Client: The target is an invasion associated locus B family protein from Sphingomonadaceae.

Target sequence: MAVAAEPSAAPPHERHGDWEVVCAVAGKATKCSAVQRQATTATSGHEMQRVLAMELVAVPDGAVGTLLTPFGVDLASGLVLKLNTSGPPLPFKTCLPSGCVVPLQFGKEAVRSLRKETLLRISFVTAGDGRRIDLPVSLKGLGQALDRAGVLAGTSR

Starting minibinder: MTLREALEIAKKALEHPERITEEEARRKLDALGETSGMAFQYLEMVEDLEEGGATRERLVIYLELFVAIMEFFPD

Computed backbone of the complex, before any changes:
């Protein structure tokens, strides 16, 4: 298990379309998930600055995950997901040093749609000026990344 | 052990966060990572702890944050 014995050095970055498979050793198990990160060039530096990160993990009832947004978000307004129609506002749960977190839960039918469609939109409100921000999330490769993450997380060989 | 079981154990310990040792906080954080499968979120927290120092206080804060996120997940 040489690869699993070095989790902090270089986790796998297998990419499927616009999604990557991210793995970590947590406790005694290797766990993997599907991740999309979006970034823009930072004005104050030469490095990319993360705009958004979405993590999804397949579960028997569908999928669960998190969405990290930038700071400066009006938390009370929540976050809306739009696949074909808008869902209800989802609550921000907490903020980490890397962004503010919205937990995600998708049923089986929603996962089928996520695998079929090419685009998900998210919408939230900025805290300062109250401006509504809409961001696209590509779904290209999500299904492959979810399947691969499940295989790598110790499903049967 | 299921995610729900790991969550209940962590929540019980967090009734008295001042009593949680550094080692205890690490074990509970690891259990949540393992049972949730949220590899990216777990890795982000561990990397931040390693960069900024994994003091008992920071580990307990991250344990609280991870519990808050995971309470939304199904059993």
């Amino acid at each position: 298990m040489a690869v699993a014995a070095e989790p902090s050095a270089a986790p796998p970055h297998e990419r499927h379309g616009d999604w990557e498979v991210v793995c970590a050793v947590a406790g005694k198990a290797t766990k993997c998930s599907a991740v999309q990160r979006q970034a823009t060039t930072a004005t104050s530096g030469h490095e990319m600055q993360r705009v958004l990160a979405m993590e999804l993990v397949a579960v028997p009832d569908g999928a669960v995950g998190t969405l990290l947004t930038p700071f400066g978000v009006d938390l009370a307004s929540g976050l809306v997901l739009k696949l074909n129609t808008s869902g209800p506002p989802l609550p921000f749960k907490t903020c980490l040093p890397s962004g503010c977190v919205v937990p995600l839960q998708f049923g089986k039918e929603a996962v089928r749609s996520l695998r079929k469609e090419t685009l998900l939109r998210i919408s939230f409100v900025t805290a300062g000026d109250g401006r509504r921000i809409d961001l696209p999330v590509s779904l290209k490769g999500l299904g492959q990344a979810l399947d691969r993450a499940g295989v790598l997380a110790g499903t049967s060989r | 052990m299921t995610l729900r079981e790991a969550l209940e154990i962590a929540k019980k310990a967090l009734e008295h966060p001042e009593r949680i040792t550094e080692e205890e906080a690490r074990r509970k954080l690891d259990a949540l990572g393992e049972t949730s499968g949220m590899a990216f979120q777990y890795l982000e927290m561990v990397e931040d702890l390693e960069e900024g120092g994994a003091t008992r206080e920071r580990l307990v804060i991250y344990l609280e944050l991870f519990v808050a996120i995971m309470e939304f997940f199904p059993d």

Consultant: Every structure and outcome here is predicted, and none is measured.

Client: The first design combines Y42V, E44D and F72W. Binder Tyr42 rests on target Ala26, Glu44 grazes target Ser98, and Phe72 lies against target Lys93 and Pro103. Is the interaction likely to be reinforced?

Consultant: No, likely badly undermined, so the start remains the incumbent. No reliable binding pose emerges, and the three edits' effects cannot be separated.

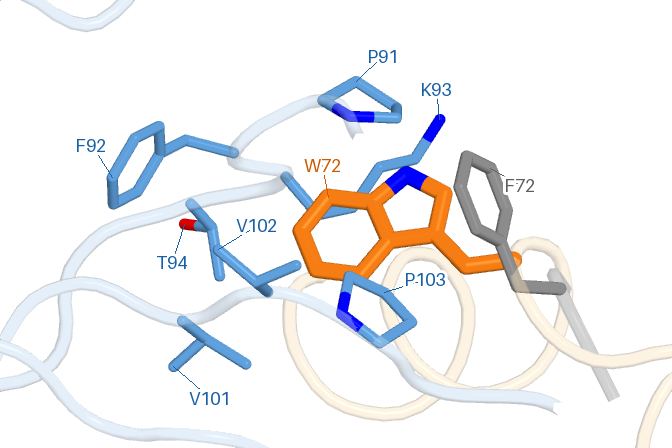
F72W near target Lys93 and Pro103, with the old side chain gray, the new one orange and target residues blue. These views use one predicted model apiece and draw its polar contacts as dashes; only those that persist from model to model count as bonds in the text.

Client: Binder Ala39, in helix 3, touches target Cys23, Lys31 and Cys32, and its backbone hydrogen-bonds to target Glu55. What is the impact of A39T?

Consultant: Predicted binding strength decreases sharply. Threonine's branched side chain probably crowds a space that fits a methyl group.

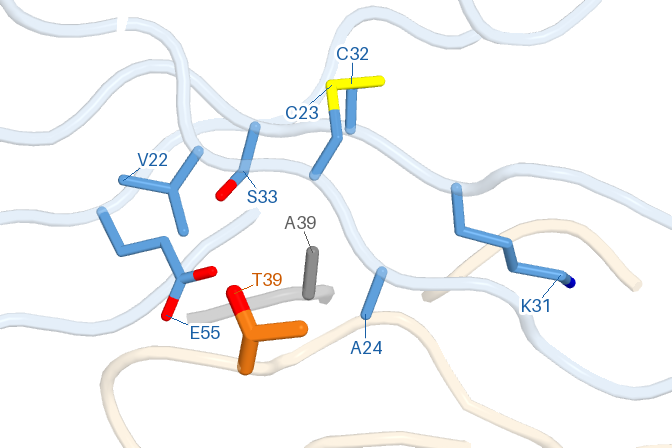
A39T with target Cys23, Cys32 and Glu55.

Client: The binder's loop residue Met38 lies against target Glu55, Gly65 and Thr66. Does M38N lose or gain affinity?

Consultant: It is predicted to lose a great deal. Shorter, polar asparagine presumably cannot cover the surface that flexible methionine reaches.

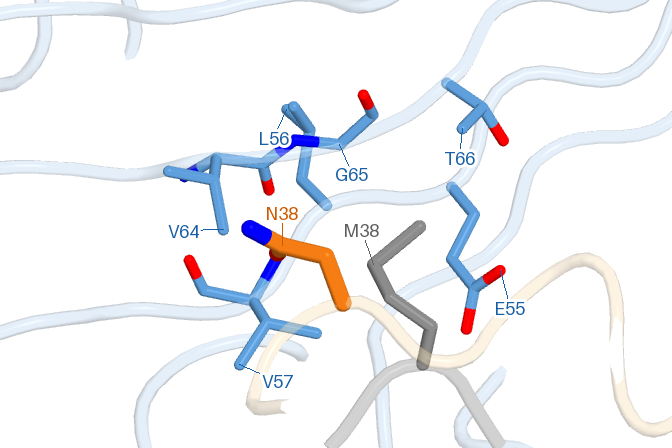
M38N with target Glu55, Gly65 and Thr66.

Client: Is M38A, at that same contact, likely to reinforce the interaction?

Consultant: No, it likely undermines it severely. Alanine is nonpolar but short, which suggests that methionine's length matters too.

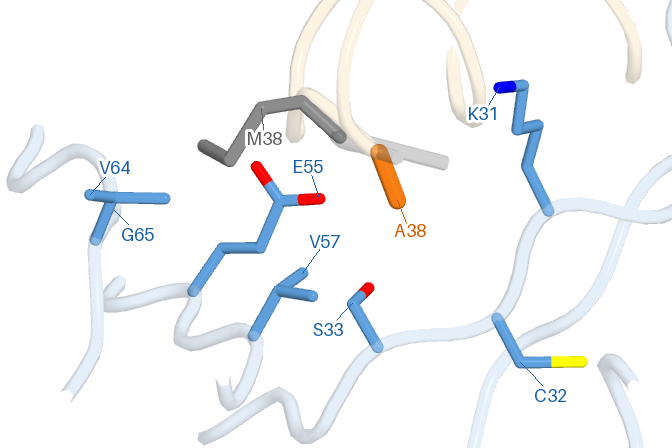
M38A with target Glu55, Val57 and Gly65.

Client: Binder Asp48, in helix 3, touches target Pro97. How does D48E affect binding strength?

Consultant: Predicted strength increases, and this design becomes the incumbent. Glu48 keeps the proline contact and hydrogen-bonds to the backbone and side chain of target Ser98. The extra methylene probably brings the carboxylate within reach of that loop.

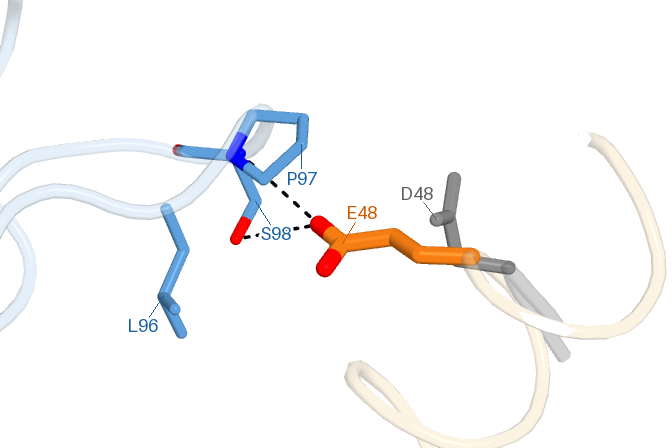
D48E with target Pro97 and Ser98.

Client: Next come E34S, G37D and A39S together. Binder Glu34 touches target Ala26 and Ala29, Gly37 skims target Lys31 to Ser33, Glu55 and Val57, and Ala39 meets the target's Cys23 and Cys32. Is affinity lost or gained?

Consultant: Much is lost in the prediction, with no dependable pose. Crowding at binder positions 37 and 39 is plausible, but this design isolates neither.

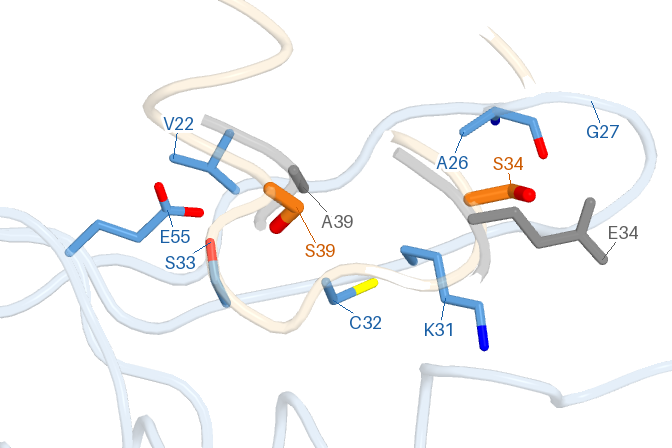
A39S and E34S with target Ala26, Lys31 and Glu55.

Client: Binder Gln41 hydrogen-bonds to target Thr66 and, through its backbone, to target Glu55. Is Q41Y likely to strengthen the interaction?

Consultant: No, it likely weakens it greatly. A bulky ring may neither fit here nor reproduce the amide's hydrogen bond.

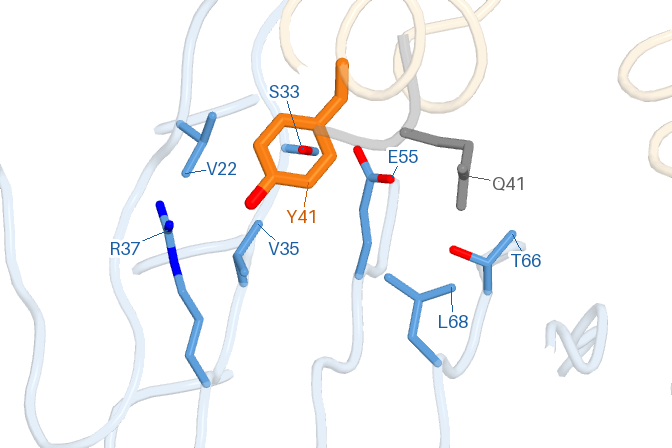
Q41Y with target Glu55 and Thr66.

Client: What does Y42R do, replacing the binder ring that rests on target Ala26?

Consultant: Computed binding strength falls steeply. That small nonpolar patch probably suits a flat ring better than a flexible, charged chain.

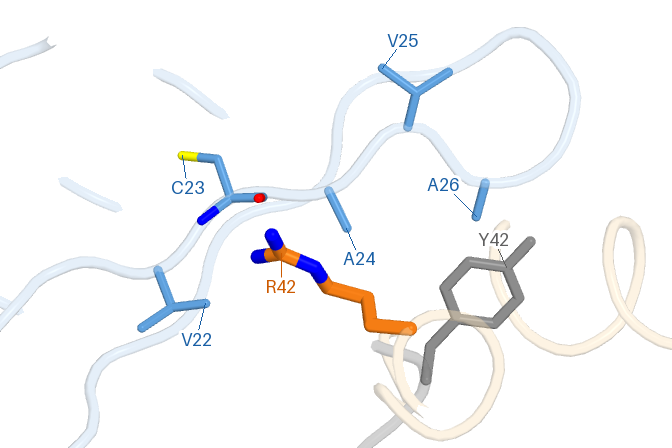
Y42R with target Ala24, Val25 and Ala26.

Client: Does A39S alone, beside target Cys23 and Cys32, lose or gain affinity against the incumbent?

Consultant: It is expected to lose heavily. Even one added hydroxyl seems unwelcome, perhaps because it is buried without a hydrogen-bond partner.

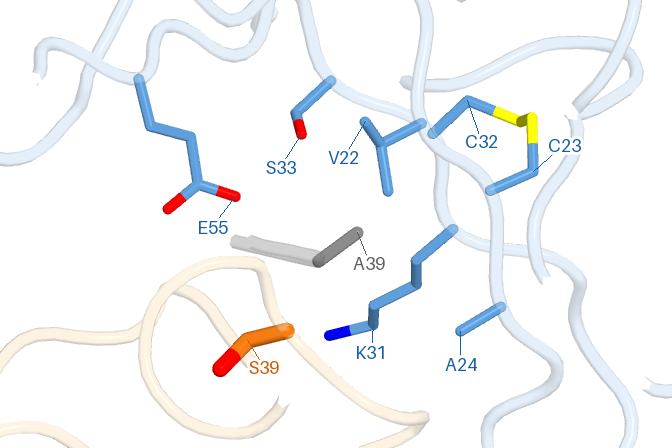
A39S with target Cys23, Lys31 and Cys32.

Client: Binder Gly33, in helix 2, only brushes target Ala26 and Lys31. Is G33R likely to reinforce binding?

Consultant: No, binding is likely much weaker. Arginine may lack room, and it would bring positive charge near the target's lysine.

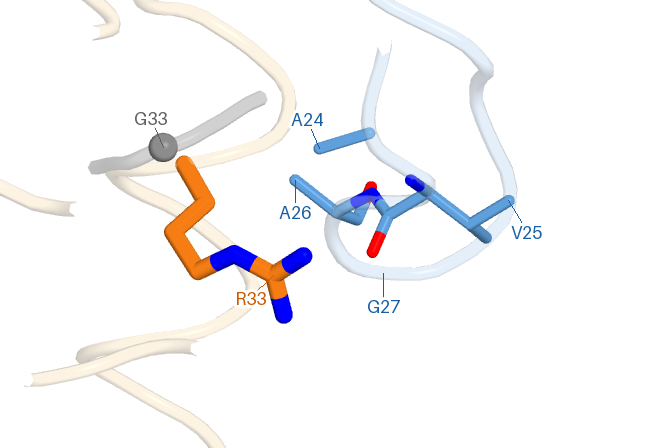
G33R with target Ala26 and Gly27.

Client: Binder Glu34 and Tyr42 both touch target Ala26, while Leu65, in helix 4, meets target Thr94 and Leu96. What is the impact of E34K, Y42W and L65R together?

Consultant: Modelled binding strength drops sharply, leaving no trustworthy pose. The charge reversal, the larger ring or a charge against the target's leucine could each contribute.

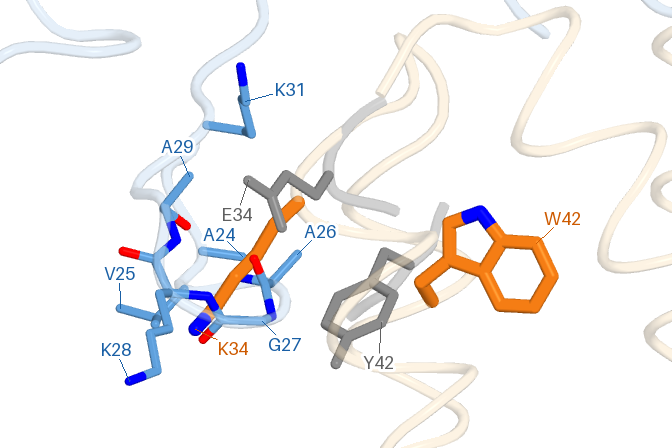
E34K and Y42W with target Ala26, Ala29 and Lys31.

Client: And A39I, at the binder alanine against target Cys23, Lys31 and Cys32: loss or gain?

Consultant: A large predicted loss of affinity. Isoleucine is nonpolar, so limited space looks like the problem it shares with serine and threonine.

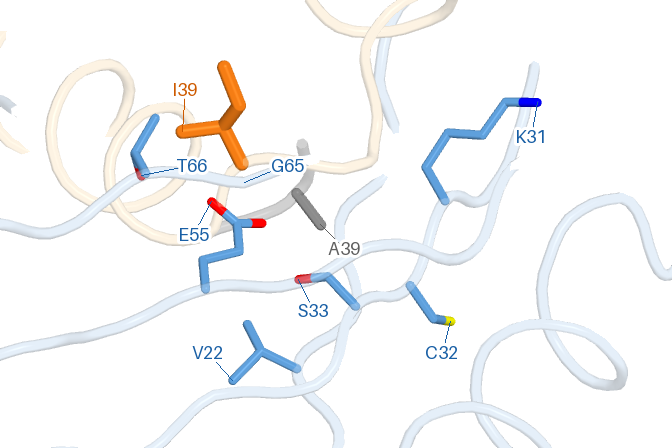
A39I with target Lys31, Cys32 and Glu55.

Client: Binder Phe72, in helix 4, lies against target Lys93 and Pro103. Is the interaction likely to be reinforced by F72D?

Consultant: Yes, likely reinforced, and F72D joins D48E in the incumbent. Asp72 forms a salt bridge with target Lys93, and its backbone hydrogen-bonds to target Gln105. Pairing with the lysine's charge appears more useful than laying a ring against it.

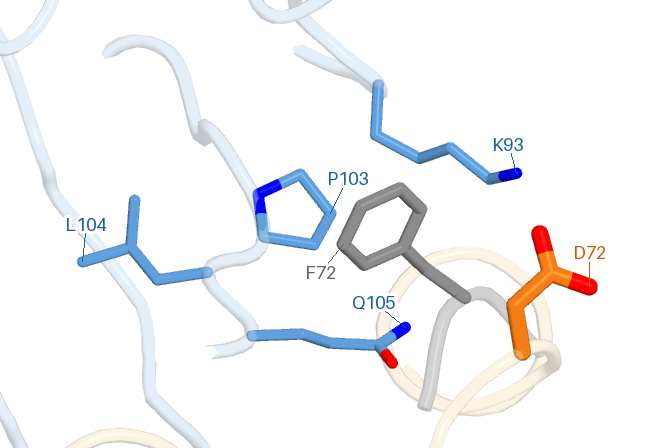
F72D with target Lys93, Pro103 and Gln105.

Client: Binder Met70, also in helix 4, has no lasting contact with the target. How does M70Y affect binding?

Consultant: Predicted strength decreases greatly, and the pose becomes uncertain. The contacts do not explain why.

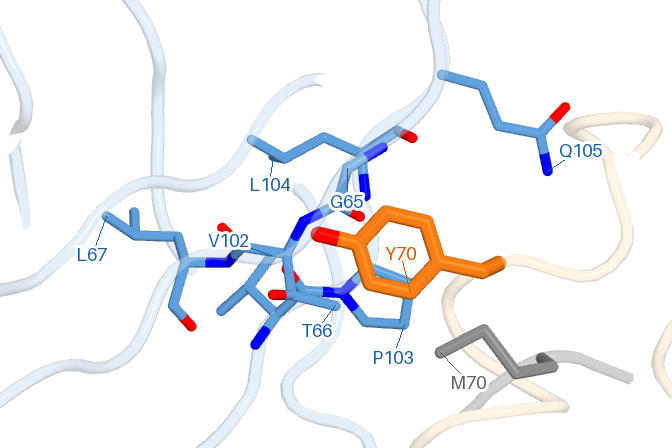
M70Y with target Gly65, Thr66 and Pro103.

Client: Binder Leu43 sits on target Ala24. Does L43I lose or gain affinity?

Consultant: It loses much of its computed affinity. Isoleucine branches nearer the backbone, which may spoil the fit or strain helix 3.

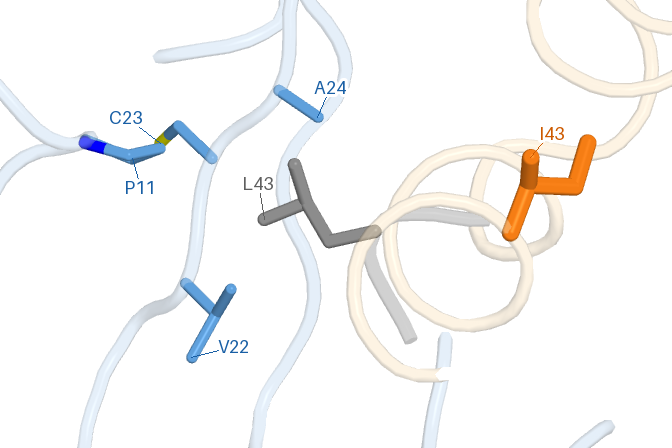
L43I with target Val22 and Ala24.

Client: The binder's loop residue Gly37 lightly touches target Lys31 to Ser33, Glu55 and Val57. Is G37S likely to tighten the interaction?

Consultant: No, it likely loosens it drastically. The loop may need a backbone shape that favors glycine, or have no space for a side chain.

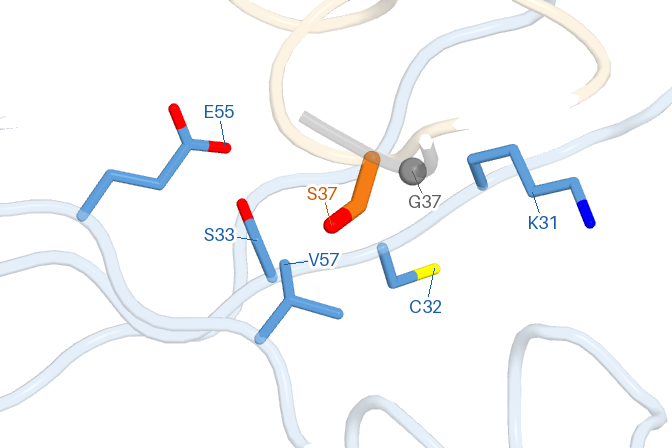
G37S with target Lys31, Ser33 and Glu55.

Client: Binder Ala39 nestles against target Cys23 and Cys32, Glu48 bonds to target Ser98, and Asp72 pairs with target Lys93. What is the impact of A39F, E48V and D72Y?

Consultant: Expected binding strength falls far below the incumbent's, with no credible pose. Crowding at position 39 and the removal of both carboxylates are all possible causes.

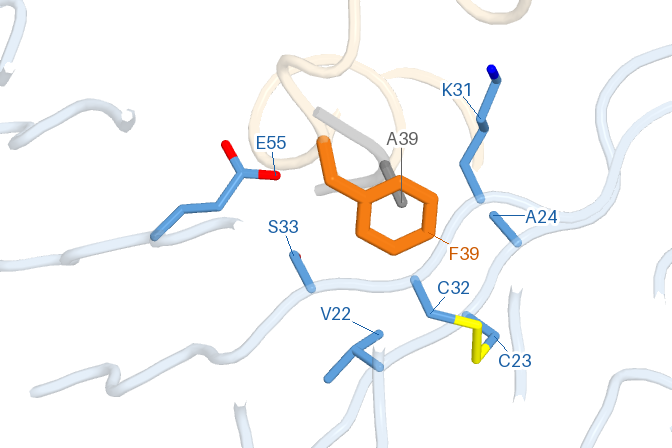
A39F with target Cys23, Cys32 and Glu55.

Client: Consider E48D, I61M and M70Y. Binder Glu48 engages target Pro97 and Ser98, while binder Ile61 and Met70, in helix 4, make no consistent target contact. Is affinity lost or gained?

Consultant: Predicted affinity is gained, and all three edits enter the incumbent. Met61 now rests on target Pro97, Asp48 only grazes it and gives up the hydrogen bonds, and Tyr70 makes no steady contact. Elsewhere, binder Asp30 meets target Gly27, binder Gln41 meets target Leu96, and binder Glu44 hydrogen-bonds to target Ser98. Binder Phe40 and Met45 lose contact with target Leu68 and Leu96, respectively.

Methionine's reach may compensate, since M70Y alone fares badly and E48D undoes a favorable edit, but no design isolates I61M.

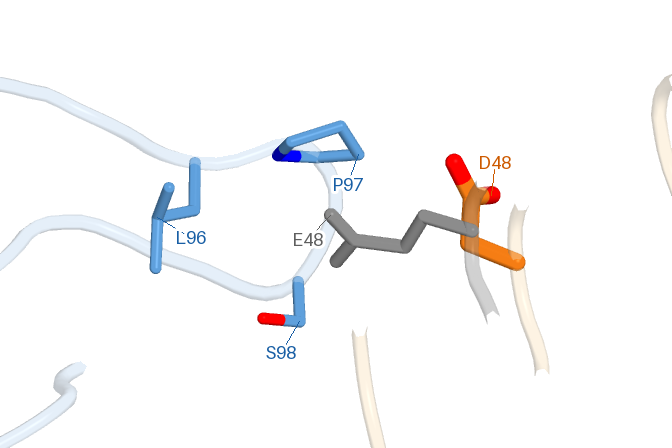
E48D with target Leu96, Pro97 and Ser98.

Client: Which design is best overall?

Consultant: This incumbent, which is predicted to bind far better than the start. It differs by I61M, M70Y and F72D, with position 48 back at aspartate.

Final sequence: MTLREALEIAKKALEHPERITEEEARRKLDALGETSGMAFQYLEMVEDLEEGGATRERLVMYLELFVAIYEDFPD

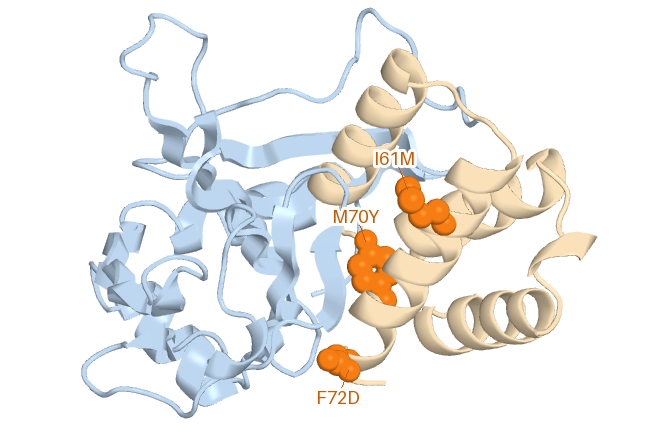
The whole final complex, with the target pale blue, the binder pale orange and side chains that differ from the start as orange spheres.

Client: What does this target want from a binder?

Consultant: The predictions favor a close fit where the binder's loop enters helix 3: glycine at 37, a long nonpolar methionine at 38 and alanine at 39, with the backbone of residues 39 to 41 hydrogen-bonding to target Glu55. They also favor keeping binder Gln41, with Tyr42 and Leu43 over target Ala26 and Ala24. Binder Phe40 covers target Val35, Arg37 and Ala53, though no edit tests it.

Along helix 4, the modelled interface gathers binder Met61, Tyr62, Leu65, Phe66 and Ile69 into a largely nonpolar face around target Leu96 and Pro97, while binder Phe73 and Pro74 cover target Val64. Acidic side chains are favored at 72, beside target Lys93, and within reach of target Ser98, from either 48 or 44. In the final design, binder Glu44 also pairs with target Arg50.

The predictions argue against enlarging binder positions 33, 37 or 39, shortening Met38, or placing tyrosine at 41, arginine at 42 or isoleucine at 43. Tyrosine at 70 is disfavored on its own and appears tolerable only with its accompanying edits.